Antibody Mutations at the Surface of a Halobacterial Output Domain

The binder covers an acidic surface of a halobacterial output domain-containing protein, comprising strands near both termini, a helix end and neighbouring loops. The binder is an antibody Fv. All structures and outcomes here are model predictions, not experimental results.

Target sequence: MNGELVVEYDEEFDRHVVEFDADDDRSTSEVVVYAVSEVSGEEPTTLRPLGTVIDPDALDTIFDRCPDDDRGDAHISFEYEGYEVTVFSHGRLTITESRT

Starting design: VH: QVQLTESGPGLVAPSQSLSITCTVSGFSLTDYQVHWVRQPPGKGLEWLVVIFVSGSTAYNSALKSRLSISKDNSKSQVFLKMNSLQTDDTAMYYCARNRVLEYWGQGTTLTVSS VL: DIELTQSPATLSVTPGDSVSLSCRASQSVRYRLHWYQQKSHESPRLLIKYAKHRESGIPSRFSGSGSGTDFTLSINSVETEDFGMYFCQQSRKNPSTFGGGTKLEIK

The predicted pose of the binder on its target:
């Protein structure tokens, strides 16, 4: 049974962290939207569509780049809704405030 | 440096409307949500409303029928309007930056009196 | 709405004492609990965010602990500048809510 997506806080790095299973039924894009909704307090349906800021296929490609000898360090970083979002090929997501 | 500055009318008669402006500098309203919080004299803090980066909003349910919030990203301004003022709306009104309220303005006092 | 109950309402202490302020939520707010200080005639100041993370520029004598429904702000060796009001705030659900406050005053 897939559990509720849990957003944790890493006080050492002042960022929000989500770990999600490769077996999760949710797409990477759905996980990003849900996580940003939890961090910001904005309802998911009122966030800007993720596709307007990053190619969803690029997000999915990160998880496809895990050959047997690769440590899976691939990641994509982008700004979304005022946060810097980083998605790692190992099913890790971090969210920090954008600092401009 | 990050700053928020509230400006408003000071004194308003009952049944009138409040209009307050929060002017921000040192950050963009395209990056940070802004909240309004009020504090009646000698009392605690009451959260009123947020405007998100997207422009969508969420309101304190007890006050929702009387409140509206909007912003102009290009002017770095957030606007709060409250209708049908009563004497118990007398308070200090603050705007604050982000979900956690990490930066606050100095506040502007509203007195609702005949 | 999530109700936050702060206790005690007033703490009377001598500078140098260590104190703990309690904030209890009516339902879980997970880690999304923040602490503010407000001195007379000033705006609130963020002390601790996300239960435990001390904001930049806040003295190390302030620390936060707890999760879920029970939270504590600790002040190790209170200084004269620390007297004032302390509020907790939850940001897990809208409407965001504040506790009623704890007044820290000189004995």

Binder residues carry the prefix H: (heavy chain) or L: (light chain) and are numbered sequentially along each chain; target residues have no prefix. Initially the heavy chain lies against S40, G41, E42, T46, E81 and E97, and the light chain mainly against the stretch from E4 to H16. Each step mutates the best design so far, called the template, and is compared with it.

Step 1. H:S56R is predicted to weaken binding greatly. The serine, in CDR-H2, hydrogen-bonds to E42 and T46, whereas the arginine variant cannot be placed reliably on the target. A positive charge might seem to suit E42, but the site probably lacks room for so long a side chain.

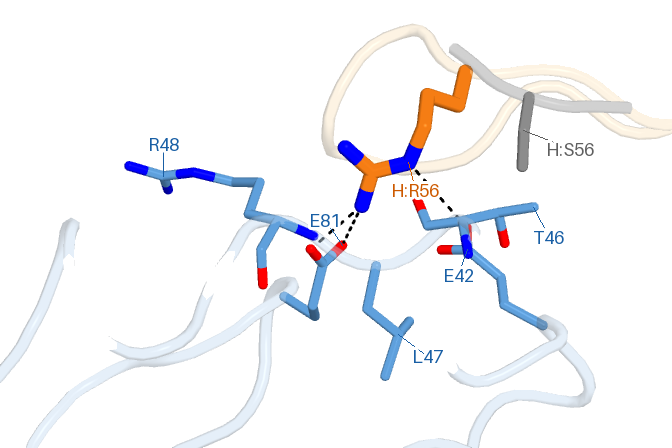
H:S56R near E42 and T46, with the old side chain gray, the new one orange and target residues blue. Here and below, any dashes link polar atoms that lie close in one sampled model; only those that persist from model to model count as bonds in the text.

Step 2. L:R32S appears beneficial to predicted binding. This CDR-L1 position gives up a hydrogen bond to the E38 backbone, and H:Y32 stops resting on E97. In exchange, L:R30 gains a hydrogen bond to the V7 backbone and a salt bridge with E8, while L:R92 pairs with E38. The benefit may therefore come from other arginines settling differently. This variant becomes the template.

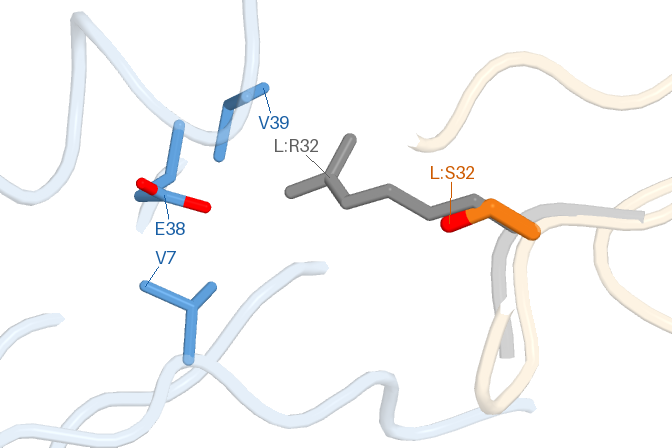
L:R32S beside V7, E38 and V39.

Step 3. Carrying H:S54N, the binder is predicted to be far weaker than the template. The CDR-H2 serine hydrogen-bonds to E42 and the T46 backbone, and with asparagine no dependable binding mode emerges. Both residues can form such bonds, so the old contacts do not explain the size of the loss.

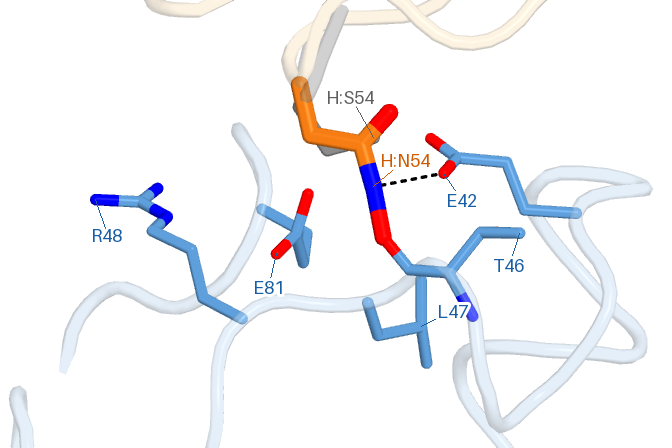
H:S54N among E42, T46, R48 and E81.

Step 4. What H:Y32I/H:S54H/H:S56A does, in the model, is reduce binding. Isoleucine drops the tyrosine's hydrogen bond to the S98 backbone, histidine leans on R48, and alanine only grazes E42 and T46, leaving neither serine's hydrogen bonds in place. Gains elsewhere, including a salt bridge from H:R97 to E97, apparently cannot offset these polar losses.

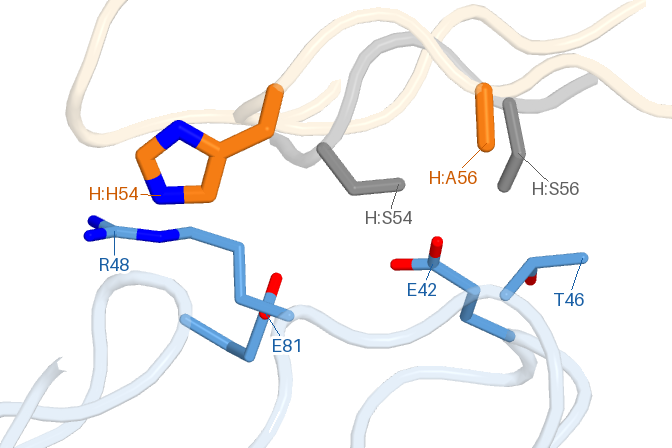
H:S54H and H:S56A near E42, T46 and R48.

Step 5. H:T30S/H:D31S/H:E102K weakens predicted binding. In CDR-H1, H:S30 remains marginal, brushing R48 instead of G82, while H:S31 turns a faint contact into a backbone hydrogen bond with G82. In CDR-H3, lysine removes a negative charge near E97 but finds no steady partner. These changes look harmless or helpful and leave the outcome unexplained.

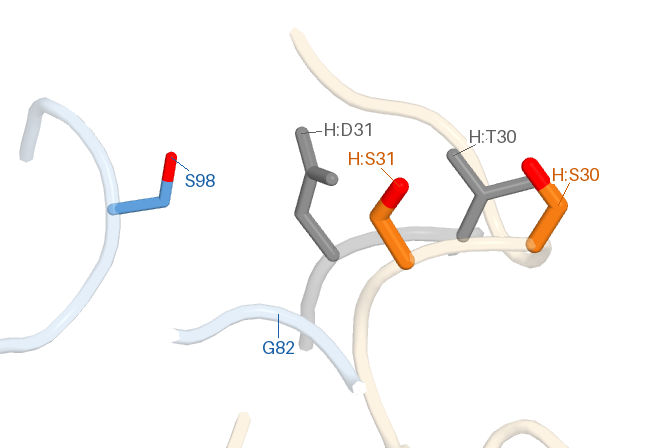
H:T30S and H:D31S with G82 and S98.

Step 6. H:F52Y/H:S54D/L:Y31E appears severely detrimental to modelled binding, and the complex becomes uncertain. In the template, H:F52 covers G41 and E42, H:S54 bonds to E42, and L:Y31 lies along V7, E8 and Y9. The new carboxylates would sit near E42 and E8, making repulsion plausible, though no mutation is isolated.

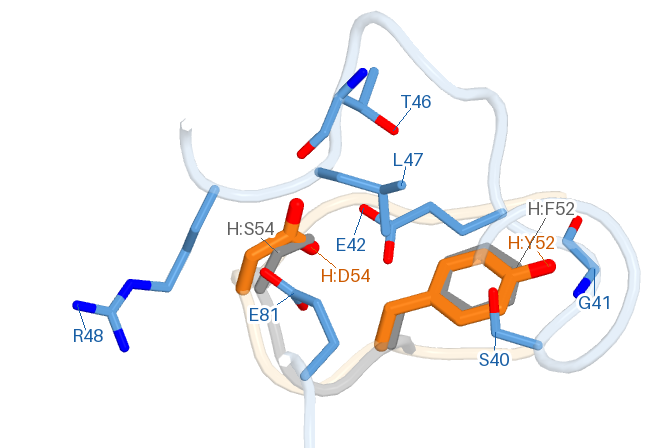
H:F52Y and H:S54D near G41, E42 and T46, overlaid on the template's pose.

Step 7. With H:V53I/H:S56K/H:E102L/L:Y31E, the binder is expected to be much weaker than the template, and its position is unresolved. The mutations enlarge the valine against E81, remove the charge near E97, and repeat two suspect changes: a long basic residue at H:56 and an acid replacing the L:Y31 ring. Either of the last two could contribute.

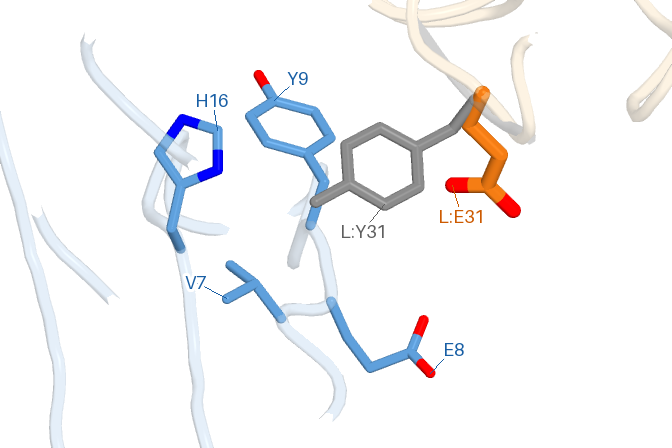
L:Y31E beside V7, E8, Y9 and H16, overlaid on the template's pose.

Step 8. H:Q33N/L:R30M/L:H53A sharply reduces computed binding, leaving no trustworthy complex. Shortening H:Q33 may put the S40 backbone out of reach. Methionine cannot reproduce the salt bridge from L:R30 to E8, and alanine removes the CDR-L2 ring that meets Y9 and D14 and bonds to the E11 backbone. The blame cannot be divided among them.

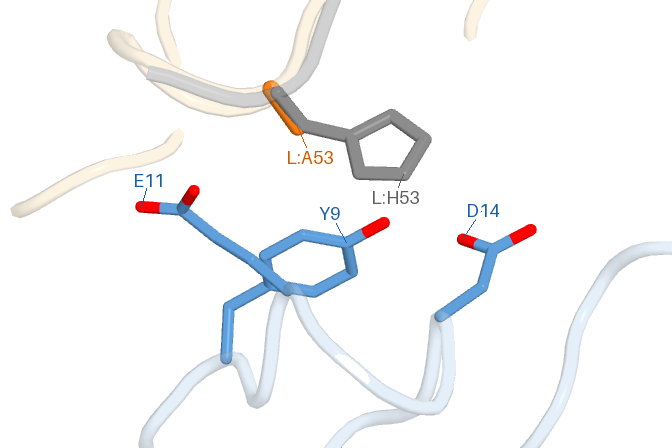
L:H53A beside Y9, E11 and D14.

Step 9. H:F52S/L:R30P/L:Y31D is predicted to weaken binding drastically, and the model finds no convincing placement. The rings covering G41 and E42 and the V7 to Y9 stretch both disappear, along with the arginine paired with E8. Lost surface contact probably matters, and proline may also distort CDR-L1.

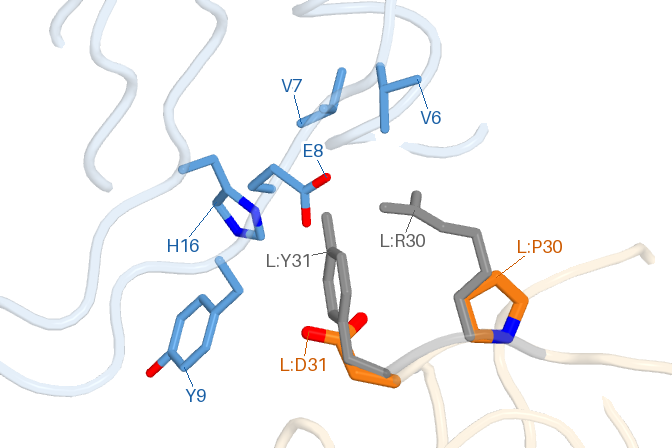
L:R30P and L:Y31D along V7, E8 and Y9, overlaid on the template's pose.

Step 10. H:V53L/H:E102K/L:N94L appears highly detrimental in the prediction, with no reliable arrangement of the partners. The side chain against E81 grows, and the charge near E97 is again reversed. In CDR-L3, leucine cannot supply a side-chain hydrogen bond to the G41 backbone as asparagine can, which is one possible cause.

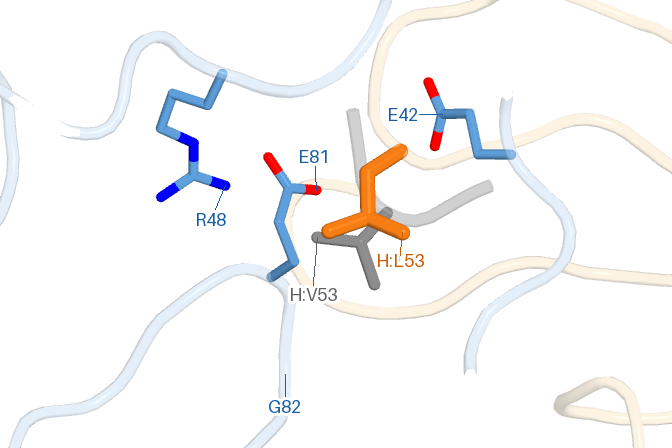
H:V53L near E42, R48, E81 and G82.

Step 11. Carrying L:K49N, the binder is predicted to be far weaker than the template and no longer takes a definite position. This framework lysine forms a salt bridge with D14, which the shorter, neutral asparagine cannot replace. Because the mutation stands alone, it suggests that a charge pair outside the CDRs helps anchor the interface.

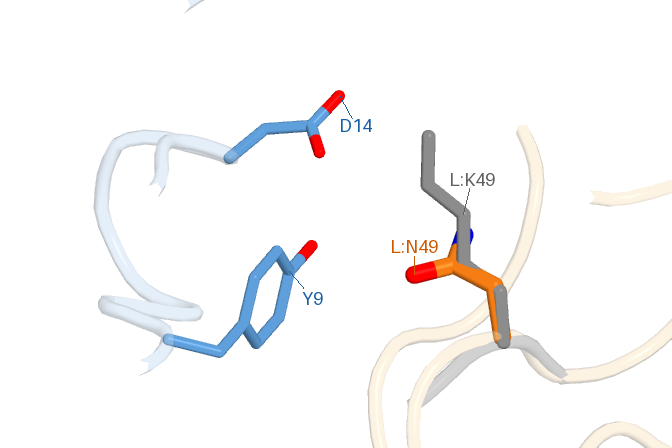
L:K49N near Y9 and D14, overlaid on the template's pose.

Step 12. What H:D31T/H:Y32L/L:Y50D/L:H53F does is cut predicted binding steeply, leaving the complex in doubt. H:D31 has only faint contacts, but H:Y32 and L:H53 hydrogen-bond to the backbone of S98 and E11, and their replacements have nonpolar side chains. Aspartate also removes the L:Y50 ring from Y9 and H16. Several losses may add up here.

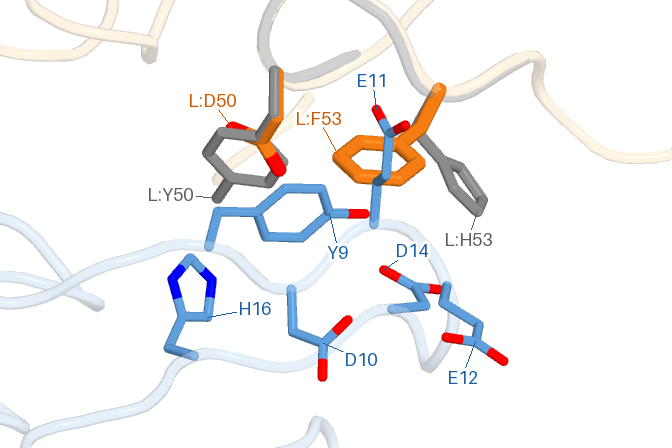
L:Y50D and L:H53F near Y9, E11, D14 and H16, overlaid on the template's pose.

Step 13. H:F52I greatly weakens modelled binding, and no credible complex is found. Phenylalanine lies over G41 and E42, where glycine leaves the backbone exposed. Isoleucine is also hydrophobic but is branched rather than flat, so shape probably matters at this position.

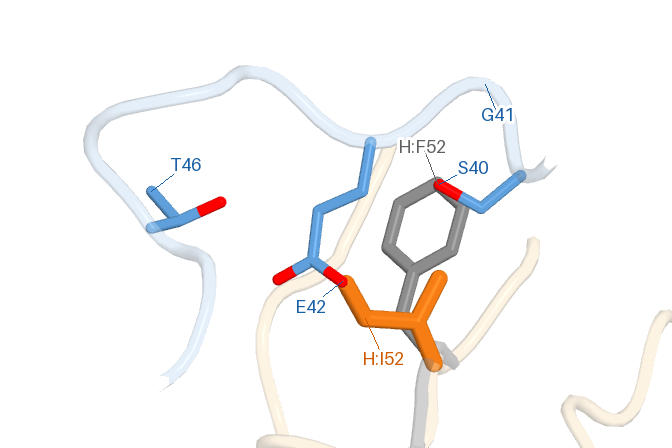
H:F52I over G41 and E42, overlaid on the template's pose.

Step 14. H:N98Y/L:R30T/L:N94G appears very damaging to computed binding, and the binder's placement is unclear. The original residues all make polar contacts: H:N98 with E97, L:R30 with V7 and E8, and L:N94 with G41. A bulky ring, a short neutral side chain and a glycine are unlikely to preserve that set.

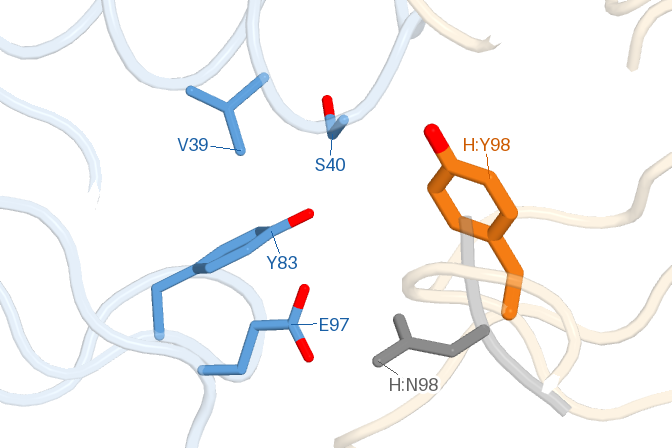
H:N98Y among V39, S40, Y83 and E97.

Step 15. With H:S54N/H:S56G/L:S32R/L:S96L, the binder is predicted to be stronger than the template. H:N54 keeps the serine's bonds to E42 and the T46 backbone, adds one to E81, and rests against R48 and E81. H:G56 gives up its predecessor's hydrogen bonds, and L:96 still has no steady target contact. The restored L:R32 forms a salt bridge and a backbone hydrogen bond with E38, although L:R30 and L:Y31 lose their bonds to V7, and the E8 salt bridge goes. Given steps 2 and 3, the value of H:N54, and perhaps of L:R32, seems to depend on the surrounding sequence. All four mutations enter the template.

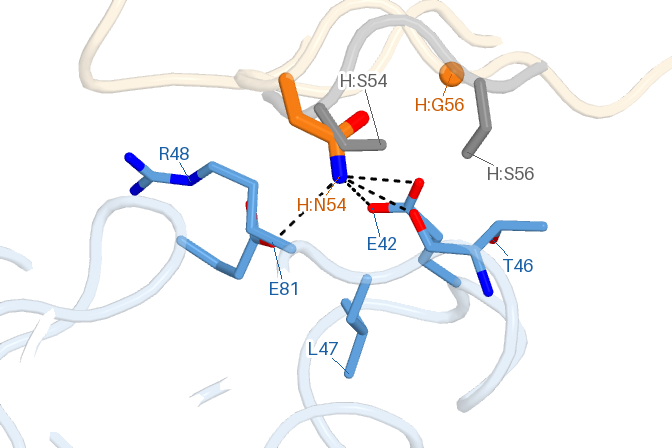
H:S54N and H:S56G among E42, T46, R48 and E81.

Step 16. H:Y32K/H:G56S/L:S91D boosts predicted binding. Where tyrosine now only skims E97 and S98, lysine forms a salt bridge with E97 and a hydrogen bond to the S98 backbone. H:S56 regains its bond to E42, showing that H:N54 does not require a glycine there. L:D91 makes no lasting target contact, and L:R32 shifts toward V39. The added polar bonds plausibly explain the gain, and all three mutations are carried forward.

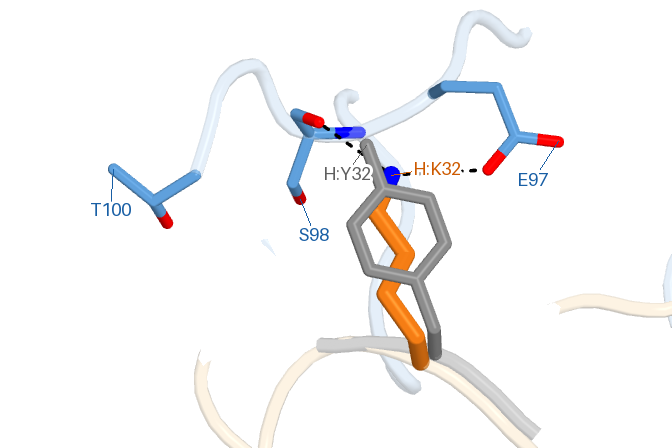
H:Y32K beside E97, S98 and T100.

Step 17. H:F52W/H:N54Q/H:R99K is predicted to weaken binding greatly. Tryptophan still covers G41 and E42 and adds a hydrogen bond to the S40 backbone, but H:K99 loses the arginine's bond to that backbone. Glutamine, one carbon longer than asparagine, retains only the R48 contact, and H:D31 leaves T100. Losing the bonds to E42, T46 and E81 is a likely cause, though it is not isolated.

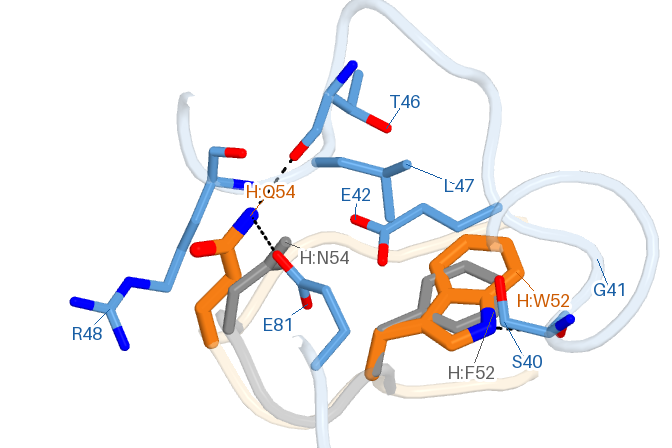
H:F52W and H:N54Q near S40, G41, E42 and R48.

The best design is the template from step 16. It differs from the start by H:Y32K/H:S54N/L:S91D/L:S96L and is predicted to bind far better, through a confidently modelled interface.

Final design: VH: QVQLTESGPGLVAPSQSLSITCTVSGFSLTDKQVHWVRQPPGKGLEWLVVIFVNGSTAYNSALKSRLSISKDNSKSQVFLKMNSLQTDDTAMYYCARNRVLEYWGQGTTLTVSS VL: DIELTQSPATLSVTPGDSVSLSCRASQSVRYRLHWYQQKSHESPRLLIKYAKHRESGIPSRFSGSGSGTDFTLSINSVETEDFGMYFCQQDRKNPLTFGGGTKLEIK

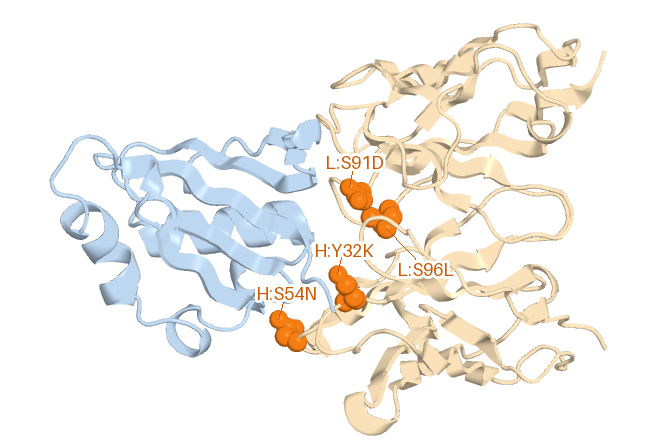
The whole final complex, with the target pale blue, the binder pale orange and side chains that differ from the start as orange spheres.

The predictions favor basic side chains placed within reach of this target's acids: L:K49 at D14, H:K32 at E97, and L:R30 and L:R92 at E4. They also favor rings, with H:F52 over G41 and E42, and L:Y31, L:Y50 and L:H53 around Y9. Only L:K49 and H:F52 among these are supported by single mutations.

Around E42, T46 and E81, the favored side chains are compact and polar: serine at H:56 and, in the final sequence context, asparagine at H:54, with H:V53 resting on E81. H:N98 bonds to E97, while H:Q33, H:R99, L:R32 and L:N94 bond to the backbone from V39 to G41.

The predictions argue against long basic residues at H:56, a branched residue at H:52 and loss of the L:49 charge. Less certainly, because the evidence comes from combined mutations, they disfavor acids in place of the light-chain tyrosines and side chains larger than asparagine at H:54.